# Mutations in an antibody Fv directed at an Actinomadura crystallin-domain protein

The site posed a problem of mixed chemistry: aromatic rings lay among acidic and basic side chains on a surface of strands and loops, so a binder had to cover nonpolar patches while accommodating nearby charges. The target was a beta/gamma crystallin 'Greek key' domain-containing protein from Actinomadura. All structures were predicted, and every binding outcome was computed from them rather than measured.

Target sequence: MKVLTGALALGCAAGVALGTATAASASVGDFTYRSGQKDFRLHNEADGPCHSLAEMGSRFKNLTGTTVELFSDKDCHGRHAYMEPHAGAAGAPEWAWSFRFLP

Starting Fv: VH: EVQLVQSGAEVKKPGESLKISCKGSGYKFTLSDIGWVRQMPGKGLEWMGVIAPRTSKIRYSPSFQGQVTISADKSISTAYLQWSSLKASDTAMYYCARAKFGFRRGQSDFTMDVWGKGTTVTVSS VL: QSVLTQPPSASGTPGQRVTISCSGSSSNIGAEGVYWYQQLPGTAPKLFIYRNNQRPSGVPDRFSGSKSGTSASLAISGLRSEDEADYYCAAWDDSTDAAVFGTGTKVTVL

The two are predicted to dock like this:
């Protein structure tokens, strides 16, 4: 399943189609985690942008076709760990404060 | 079977440039980092820095910032340590090591679990 | 610039217990996991202890590590001639965002 982020969220017809070229490198599938008391699911997110968590993240699961880089600090700073494509929970750090999908 | 193979010994004069290499095999090179460690003759180990080959992100020890260049070419599973102008005080053994950070409850950590055999660099007039 | 302090040497006879101290600070040993490396003469270092007290596969159980506050210790029980080597502690230092090694301890088997 392939979903283009950003452009598709707006439901734009022709004009936003150019935005899909910038999101051509998007992860396919689900990345799930817990932050604070809430569970989150990111579906088909764009590669590159940093996701900073308001509360410490845990229980990371990578079901996307993209490597995820997770960080000890917000804003993708600090030390990192990698989760391979389709790894599920394999390689997940016990906690993280930010992450991004690597192109 | 996991190996880091370092380039051969170097004998140089002050002022010359040098680039030594560290090639990883037997594991997925881009899922681990490569650290560099200096050991001057008769002295202890000194951590120089680390590179993430996947992203080319580098951290230098404060003592080595601006003194050396760490780089990697992930397409050939190789990391590099480079000097633009060698000094006699650069005479040492240089090790590369496979490195990882860990995020566990109560602690984070930094591990160098597999080491190359080292590259001897001799800088003398 | 940061360094972990170790005694320069330690010795024992075969069968004895030898301990090696490693003194750091709140920004390294006080906050991070401690590692120990063995370096046999003329060879590359080898990881012997990780995360304070864990042994990689292949390291004898007579090697043990511990940590308290800003200090760590490596103990070698049942000392053998093949344990004669240099031993280094190490940790990440949060204040410098870099790893730091100890000054090293030469263990001699008498």
């Amino acid at each position: 399943m392939k979903v283009l982020t950003g452009a598709l969220a707006l439901g734009c017809a022709a004009g936003v189609a150019l935005g899909t070229a910038t999101a051509a490198s998007a992860s396919v599938g689900d990345f799930t985690y817990r932050s604070g008391q809430k569970d989150f699911r990111l579906h088909n997110e764009a590669d590159g942008p940093c996701h900073s968590l308001a509360e410490m993240g845990s229980r990371f699961k990578n079901l996307t076709g993209t490597t995820v880089e997770l960080f000890s600090d917000k804003d993708c700073h600090g030390r990192h760990a990698y989760m391979e494509p389709h790894a599920g929970a394999a390689g997940a750090p016990e906690w993280a404060w930010s992450f991004r999908f690597l192109p | 079977e996991v190996q880091l193979v370092q380039s051969g010994a170097e004998v140089k004069k002050p002022g010359e440039s040098l680039k030594i290499s560290c090639k990883g095999s037997g594991y997925k090179f881009t899922l681990s980092d490569i650290g560099w460690v200096r050991q001057m003759p008769g002295k202890g180990l000194e951590w120089m820095g680390v590179i993430a080959p996947r992203t080319s992100k580098i951290r230098y020890s404060p003592s080595f910032q601006g003194q050396v260049t760490i780089s990697a070419d992930k397409s050939i599973s190789t990391a590099y340590l480079q000097w633009s102008s060698l000094k006699a005080s650069d005479t040492a053994m240089y090790y590369c090591a496979r490195a990882k950070f860990g995020f566990r409850r109560g602690q984070s950590d930094f591990t160098m679990d597999v080491w190359g055999k080292g590259t001897t660099v001799t800088v003398s007039s | 610039q940061s360094v972990l302090t170790q005694p320069p040497s330690a010795s024992g006879t075969p069968g004895q217990r030898v301990t090696i101290s490693c003194s750091g600070s709140s920004s390294n040993i006080g906050a991070e996991g401690v590692y120990w490396y063995q370096q046999l003469p003329g060879t590359a270092p080898k990881l012997f202890i990780y995360r304070n007290n864990q042994r990689p596969s292949g390291v004898p159980d007579r090697f043990s590590g511990s940590k308290s506050g800003t200090s760590a210790s490596l103990a070698i029980s049942g000392l053998r001639s093949e344990d004669e080597a240099d031993y280094y502690c190490a940790a990440w230092d949060d204040s410098t965002d870099a790893a730091v090694f100890g000054t090293g301890t030469k263990v001699t088997v008498l």

Binder residues carry the prefix HC (heavy chain) or LC (light chain), and unprefixed residues belong to the target. Numbering is sequential along each chain and follows no antibody scheme.

## HC D33F

Predicted binding by the HC D33F mutant trailed far behind that of the starting design. HC D33, in CDR-H1, had hydrogen-bonded to target H80 and rested against it, whereas the mutant could not be placed reliably on the target. Phenylalanine cannot form that bond, and its ring may also have been too large for the space. The starting design remained the running best.

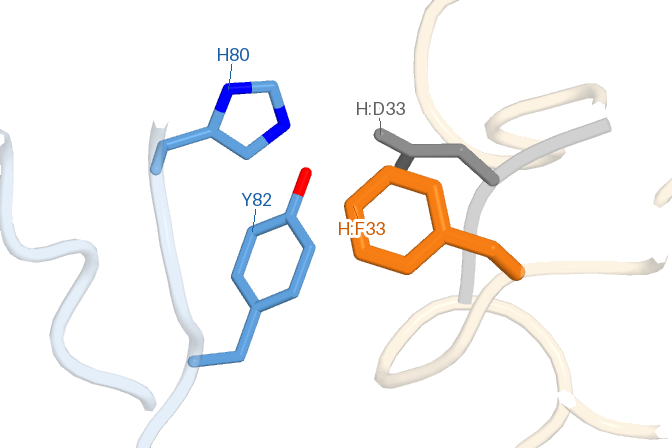
HC D33F near target H80 and Y82, with the old side chain in gray, the new one in orange and target residues in blue. In every panel, a dashed line is a polar contact in that particular model; the text counts only contacts that most of the models share.

## HC K57D/F103L

When the binder took on HC K57D/F103L, its predicted engagement with the target was impaired. HC K57 in CDR-H2 had only grazed F71 and C76. HC F103 in CDR-H3 had nestled among F71, S72, R79, H80, A81, P93 and W95, with a main-chain hydrogen bond to the backbone of E94. The mutant had no dependable binding mode and was dropped. Leucine may have filled this partly aromatic site less well, but its effect could not be separated from that of the charge reversal.

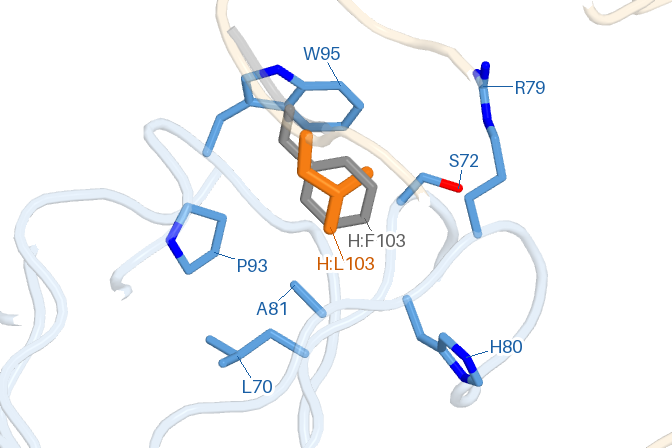
HC F103L with target L70, S72, R79, H80, A81, P93 and W95.

## HC S108H

Swapping in HC S108H left a binder predicted to bind much like the running best. Histidine kept the hydrogen bond from this CDR-H3 position to R79 and added packing against R79 and W95, but HC F103 lost its backbone bond to E94. The gain and loss may have offset each other, and the mutation was not retained.

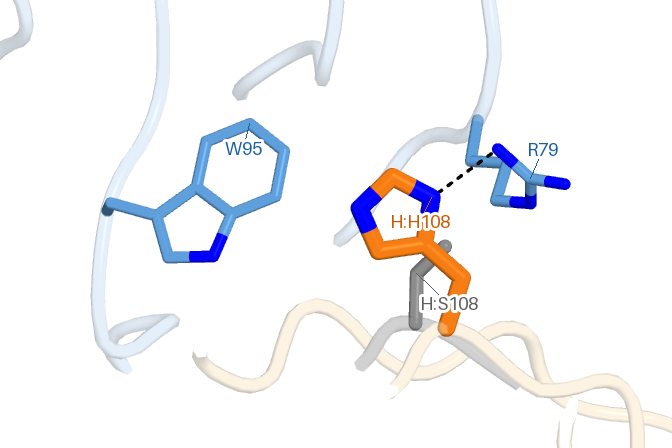
HC S108H with target R79 and W95.

## HC K28F/D33G

The HC K28F/D33G change greatly decreased predicted affinity and was discarded. Of these CDR-H1 residues, HC K28 had made no consistent target contact, while HC D33 had bonded to H80. The mutant's placement was uncertain. Loss of the aspartate was a plausible cause, as in the first mutant, although neither mutation was tested alone.

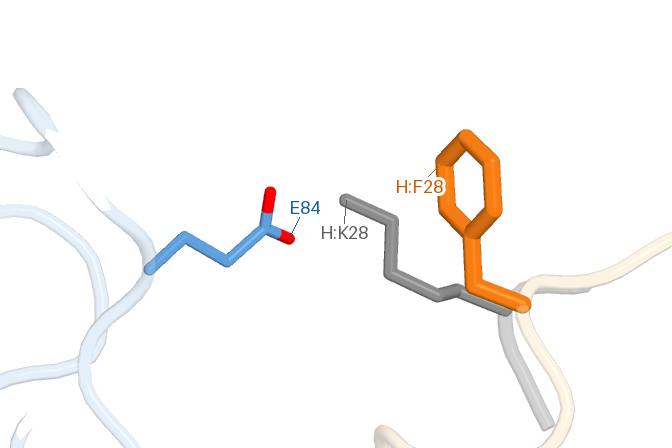
HC K28F near target E84, with the mutant superposed on the earlier design's pose.

## LC W92Q

Modelled binding by the LC W92Q mutant fell short of that of the running best. The CDR-L3 tryptophan had lain against R79, which also formed salt bridges with LC E32 and LC D94. With glutamine, no well-defined complex emerged. An indole offers arginine a broad, electron-rich face that a small amide probably could not replace, and the tryptophan stayed.

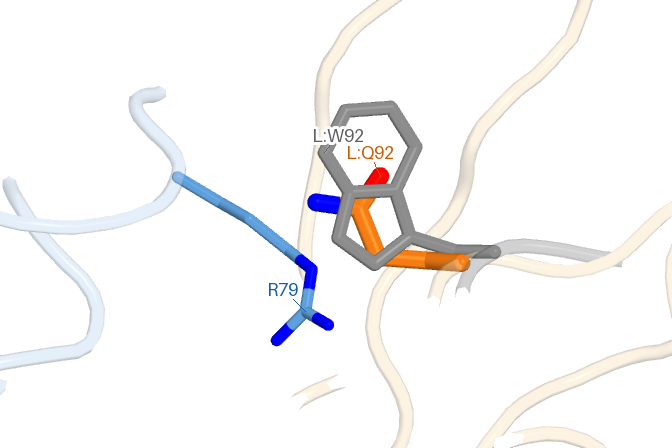
LC W92Q with target R79.

## HC T30N/R104Y

With HC T30N/R104Y, the binder's engagement was predicted to be enhanced, and this mutant became the running best. HC N30 in CDR-H1 brushed Y82, just as threonine had. In CDR-H3, HC Y104 still packed against E94 but lacked the arginine's salt bridge to it and the backbone hydrogen bond to W95. These contacts did not explain the gain, and neither mutation could be credited alone.

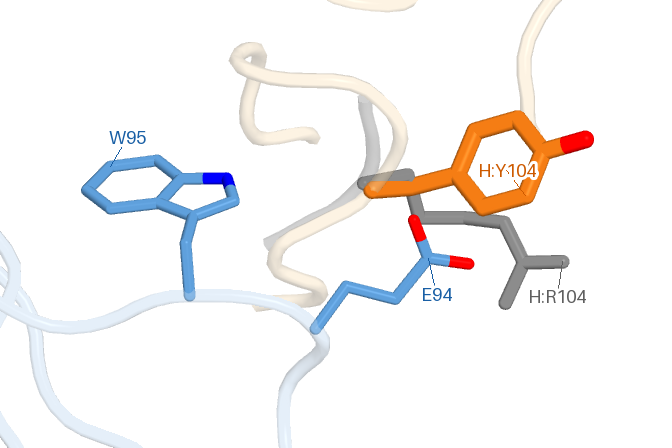
HC R104Y with target E94 and W95.

## HC L31F/Y104R

Introducing HC L31F/Y104R gave a binder predicted to be much weaker. HC L31 in CDR-H1 had sat against Y82 and E84, and HC Y104 against E94, but the mutant could not be positioned with confidence and was set aside. Because the starting design had formed a defined interface with HC R104, crowding by HC F31 was a possible contributor, though the two effects were not separated.

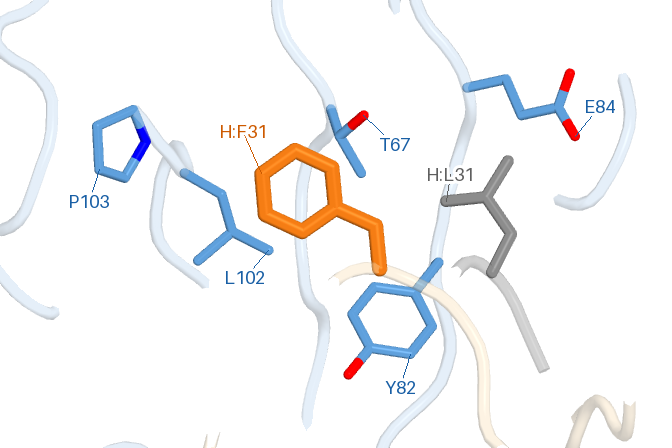
HC L31F with target T67, Y82, E84, L102 and P103.

## HC D33F in the HC T30N/R104Y background

Repeated in the newer running best, HC D33F again sharply decreased computed affinity and was rejected. The aspartate's hydrogen bond and packing with H80 gave way to an unresolved interface. The two retained mutations evidently had not made phenylalanine tolerable here.

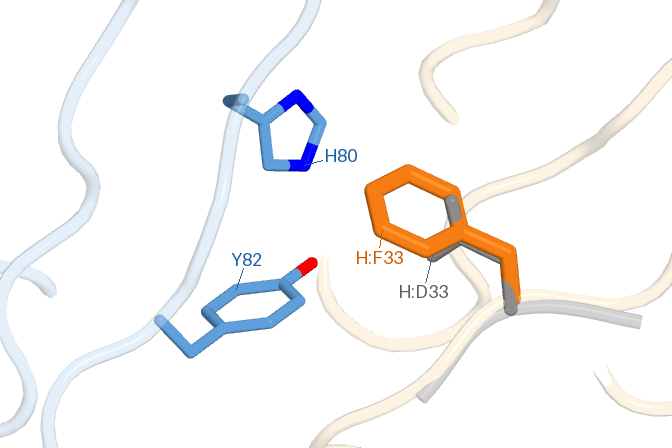
HC D33F with target H80 and Y82.

## HC S108R

Predicted binding by the HC S108R mutant lagged far behind that of the running best. Serine had hydrogen-bonded to R79, whereas arginine yielded no trustworthy complex and was not kept. Since the larger but mostly neutral histidine had been tolerated earlier, the likely difficulty was a long, positively charged side chain beside the target's own arginine.

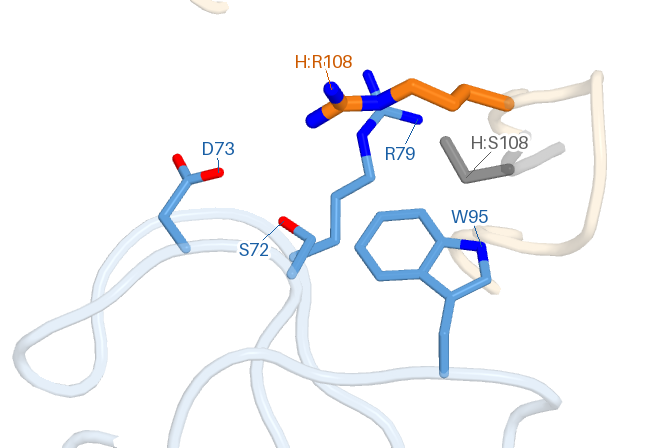
HC S108R with target S72, D73, R79 and W95.

## HC R54Y

Once the binder took on HC R54Y, its modelled engagement improved, and the mutation was carried forward. In the preceding running best, this CDR-H2 arginine had contacted L102 and bonded to the P103 backbone, but lay near the like charge of K2. Tyrosine preserved both contacts and also packed against T67 and Y82. Relief of repulsion and broader packing by the neutral ring probably both helped.

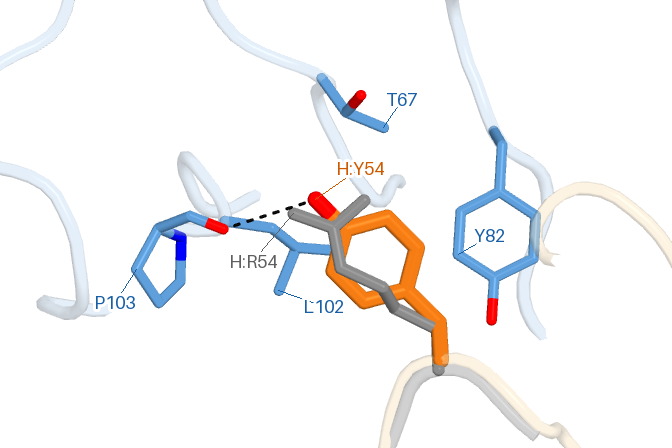
HC R54Y with target T67, Y82, L102 and P103.

## HC G106S

With HC G106S swapped in, the binder ended up about level with the running best in predicted binding. The CDR-H3 glycine had only skimmed W95, and serine made no persistent contact. The position appeared peripheral, and glycine was kept.

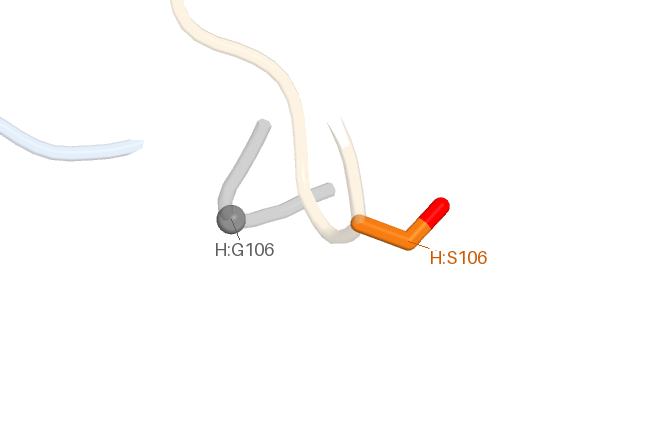
HC G106S, with the old binder superposed on the new pose and no target residue drawn.

## HC F103D

The HC F103D change lowered predicted affinity by a wide margin and was not adopted. The ring's extensive packing and the backbone bond to E94 were replaced by glancing contacts with A92, P93 and E94. Elsewhere, HC R59 lost its bond to the G78 backbone, HC Q107 its backbone bond to W95, and LC W92 its packing against R79. A carboxylate is costly to bury, and the spread of the losses suggested that phenylalanine had anchored the wider interface.

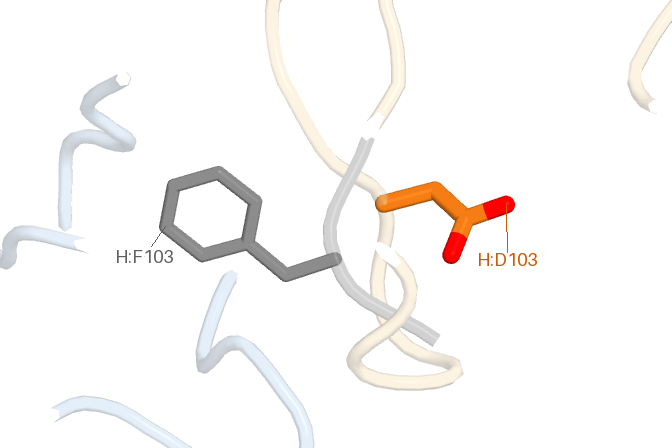
HC F103D, with the old binder superposed on the new pose and no target residue drawn.

## HC Q107H

Computed binding by the HC Q107H mutant resembled that of the running best, which was unchanged. Glutamine and histidine both hydrogen-bonded to W95 through the CDR-H3 main chain, which probably explained why exchanging these similarly sized side chains mattered little.

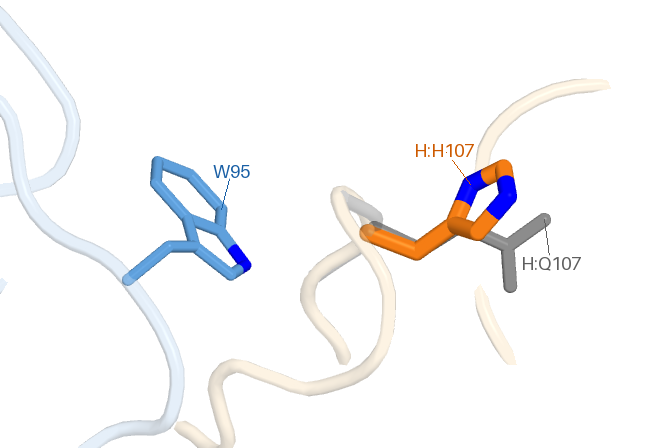
HC Q107H with target W95.

## HC K28N

When the binder acquired HC K28N, its engagement was predicted to be preserved. In the running best, HC K28 now packed against E84 and formed a salt bridge with it. Asparagine scarcely reached E84, and HC Y54 lost contact with Y82. Neither interaction seemed essential, perhaps because water screened the ion pair and the tyrosine had other partners. Lysine was retained.

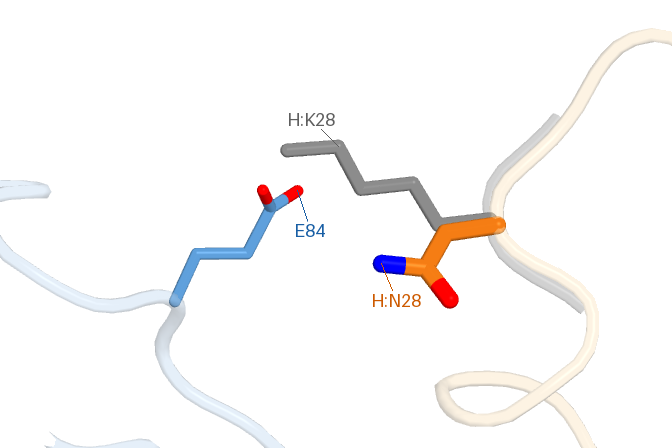
HC K28N with target E84.

## HC D33Y

Substituting HC D33Y produced a binder expected to be far weaker. The aspartate had again bonded to and packed against H80, while the mutant had no reliable bound arrangement and was dropped. Tyrosine can hydrogen-bond, but a hydroxyl at the end of a bulky ring apparently could not stand in for a short carboxylate.

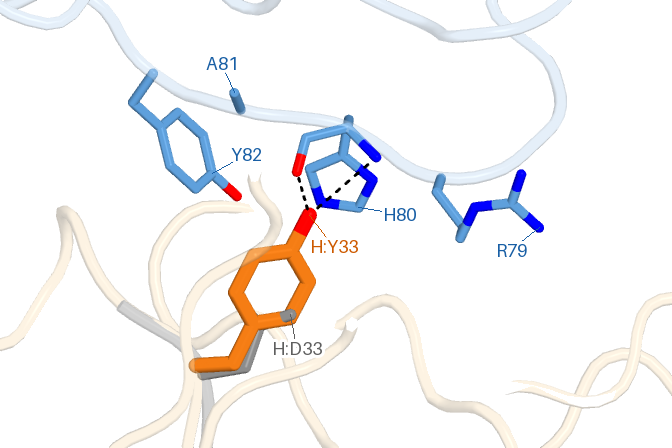
HC D33Y with target R79, H80, A81 and Y82.

## HC Q107G

The HC Q107G change increased predicted affinity and was incorporated into the running best. Glycine maintained the backbone hydrogen bond to W95, and HC Y104 gained a backbone bond to the same residue. Given that histidine had made little difference, glycine's small size or conformational freedom may have let CDR-H3 settle more favorably.

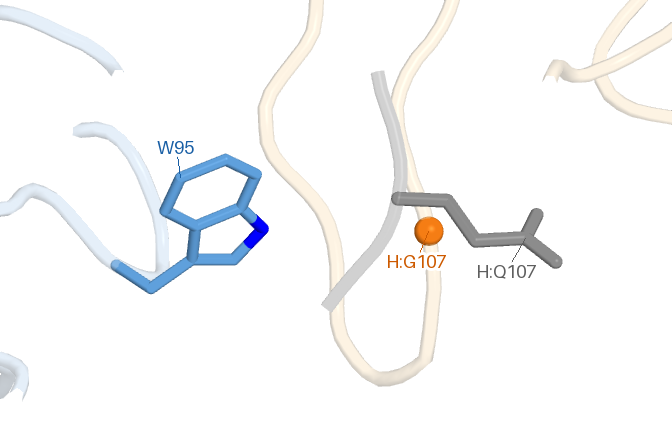
HC Q107G with target W95.

## The combined design: HC T30N/R54Y/R104Y/Q107G

The best design overall carried HC T30N/R54Y/R104Y/Q107G with an unchanged LC. It was predicted to bind far better than the starting Fv, and its interface was modelled with confidence.

Final Fv: VH: EVQLVQSGAEVKKPGESLKISCKGSGYKFNLSDIGWVRQMPGKGLEWMGVIAPYTSKIRYSPSFQGQVTISADKSISTAYLQWSSLKASDTAMYYCARAKFGFYRGGSDFTMDVWGKGTTVTVSS VL: QSVLTQPPSASGTPGQRVTISCSGSSSNIGAEGVYWYQQLPGTAPKLFIYRNNQRPSGVPDRFSGSKSGTSASLAISGLRSEDEADYYCAAWDDSTDAAVFGTGTKVTVL

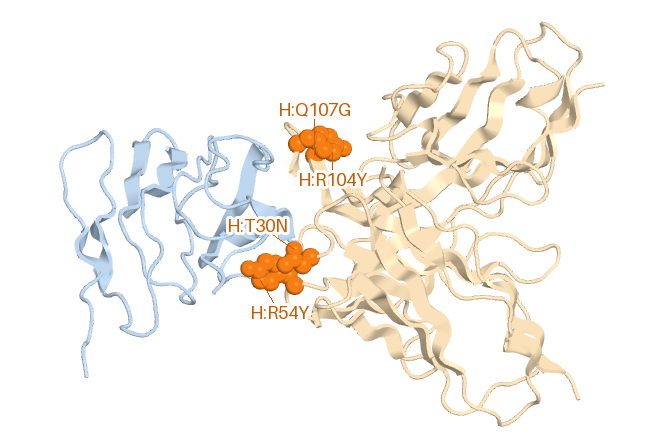
The whole final complex, with the target in pale blue, the binder in pale orange and side chains that differ from the start as orange spheres.

## What the predictions favored

The predictions favored a phenylalanine at HC 103 to fill the site lined by F71, A81, P93 and W95, and an aspartate at HC 33 to pair with H80. Around target R79 they favored aromatic, acidic and neutral polar partners: LC W92 and HC F101 supplied packing, LC E32 and LC D94 salt bridges, and HC S108 a hydrogen bond. Of these five, only LC W92 and HC S108 were varied.

Tyrosine was preferred to arginine at HC 54, against T67, Y82 and L102. CDR-H3 met E94 and W95 largely through main-chain bonds from HC 103, 104, 105 and 107, with glycine the best residue tried at HC 107. HC Y104 was favored only as part of a pair with HC N30, while HC 28 and HC 106 each tolerated a small polar replacement.

The changes to avoid, by these predictions, were aromatic residues at HC 33, an acidic residue at HC 103, arginine at HC 108 beside R79, and glutamine in place of LC W92. HC D33G, HC F103L and HC L31F also warranted caution, although each was seen only alongside a second mutation.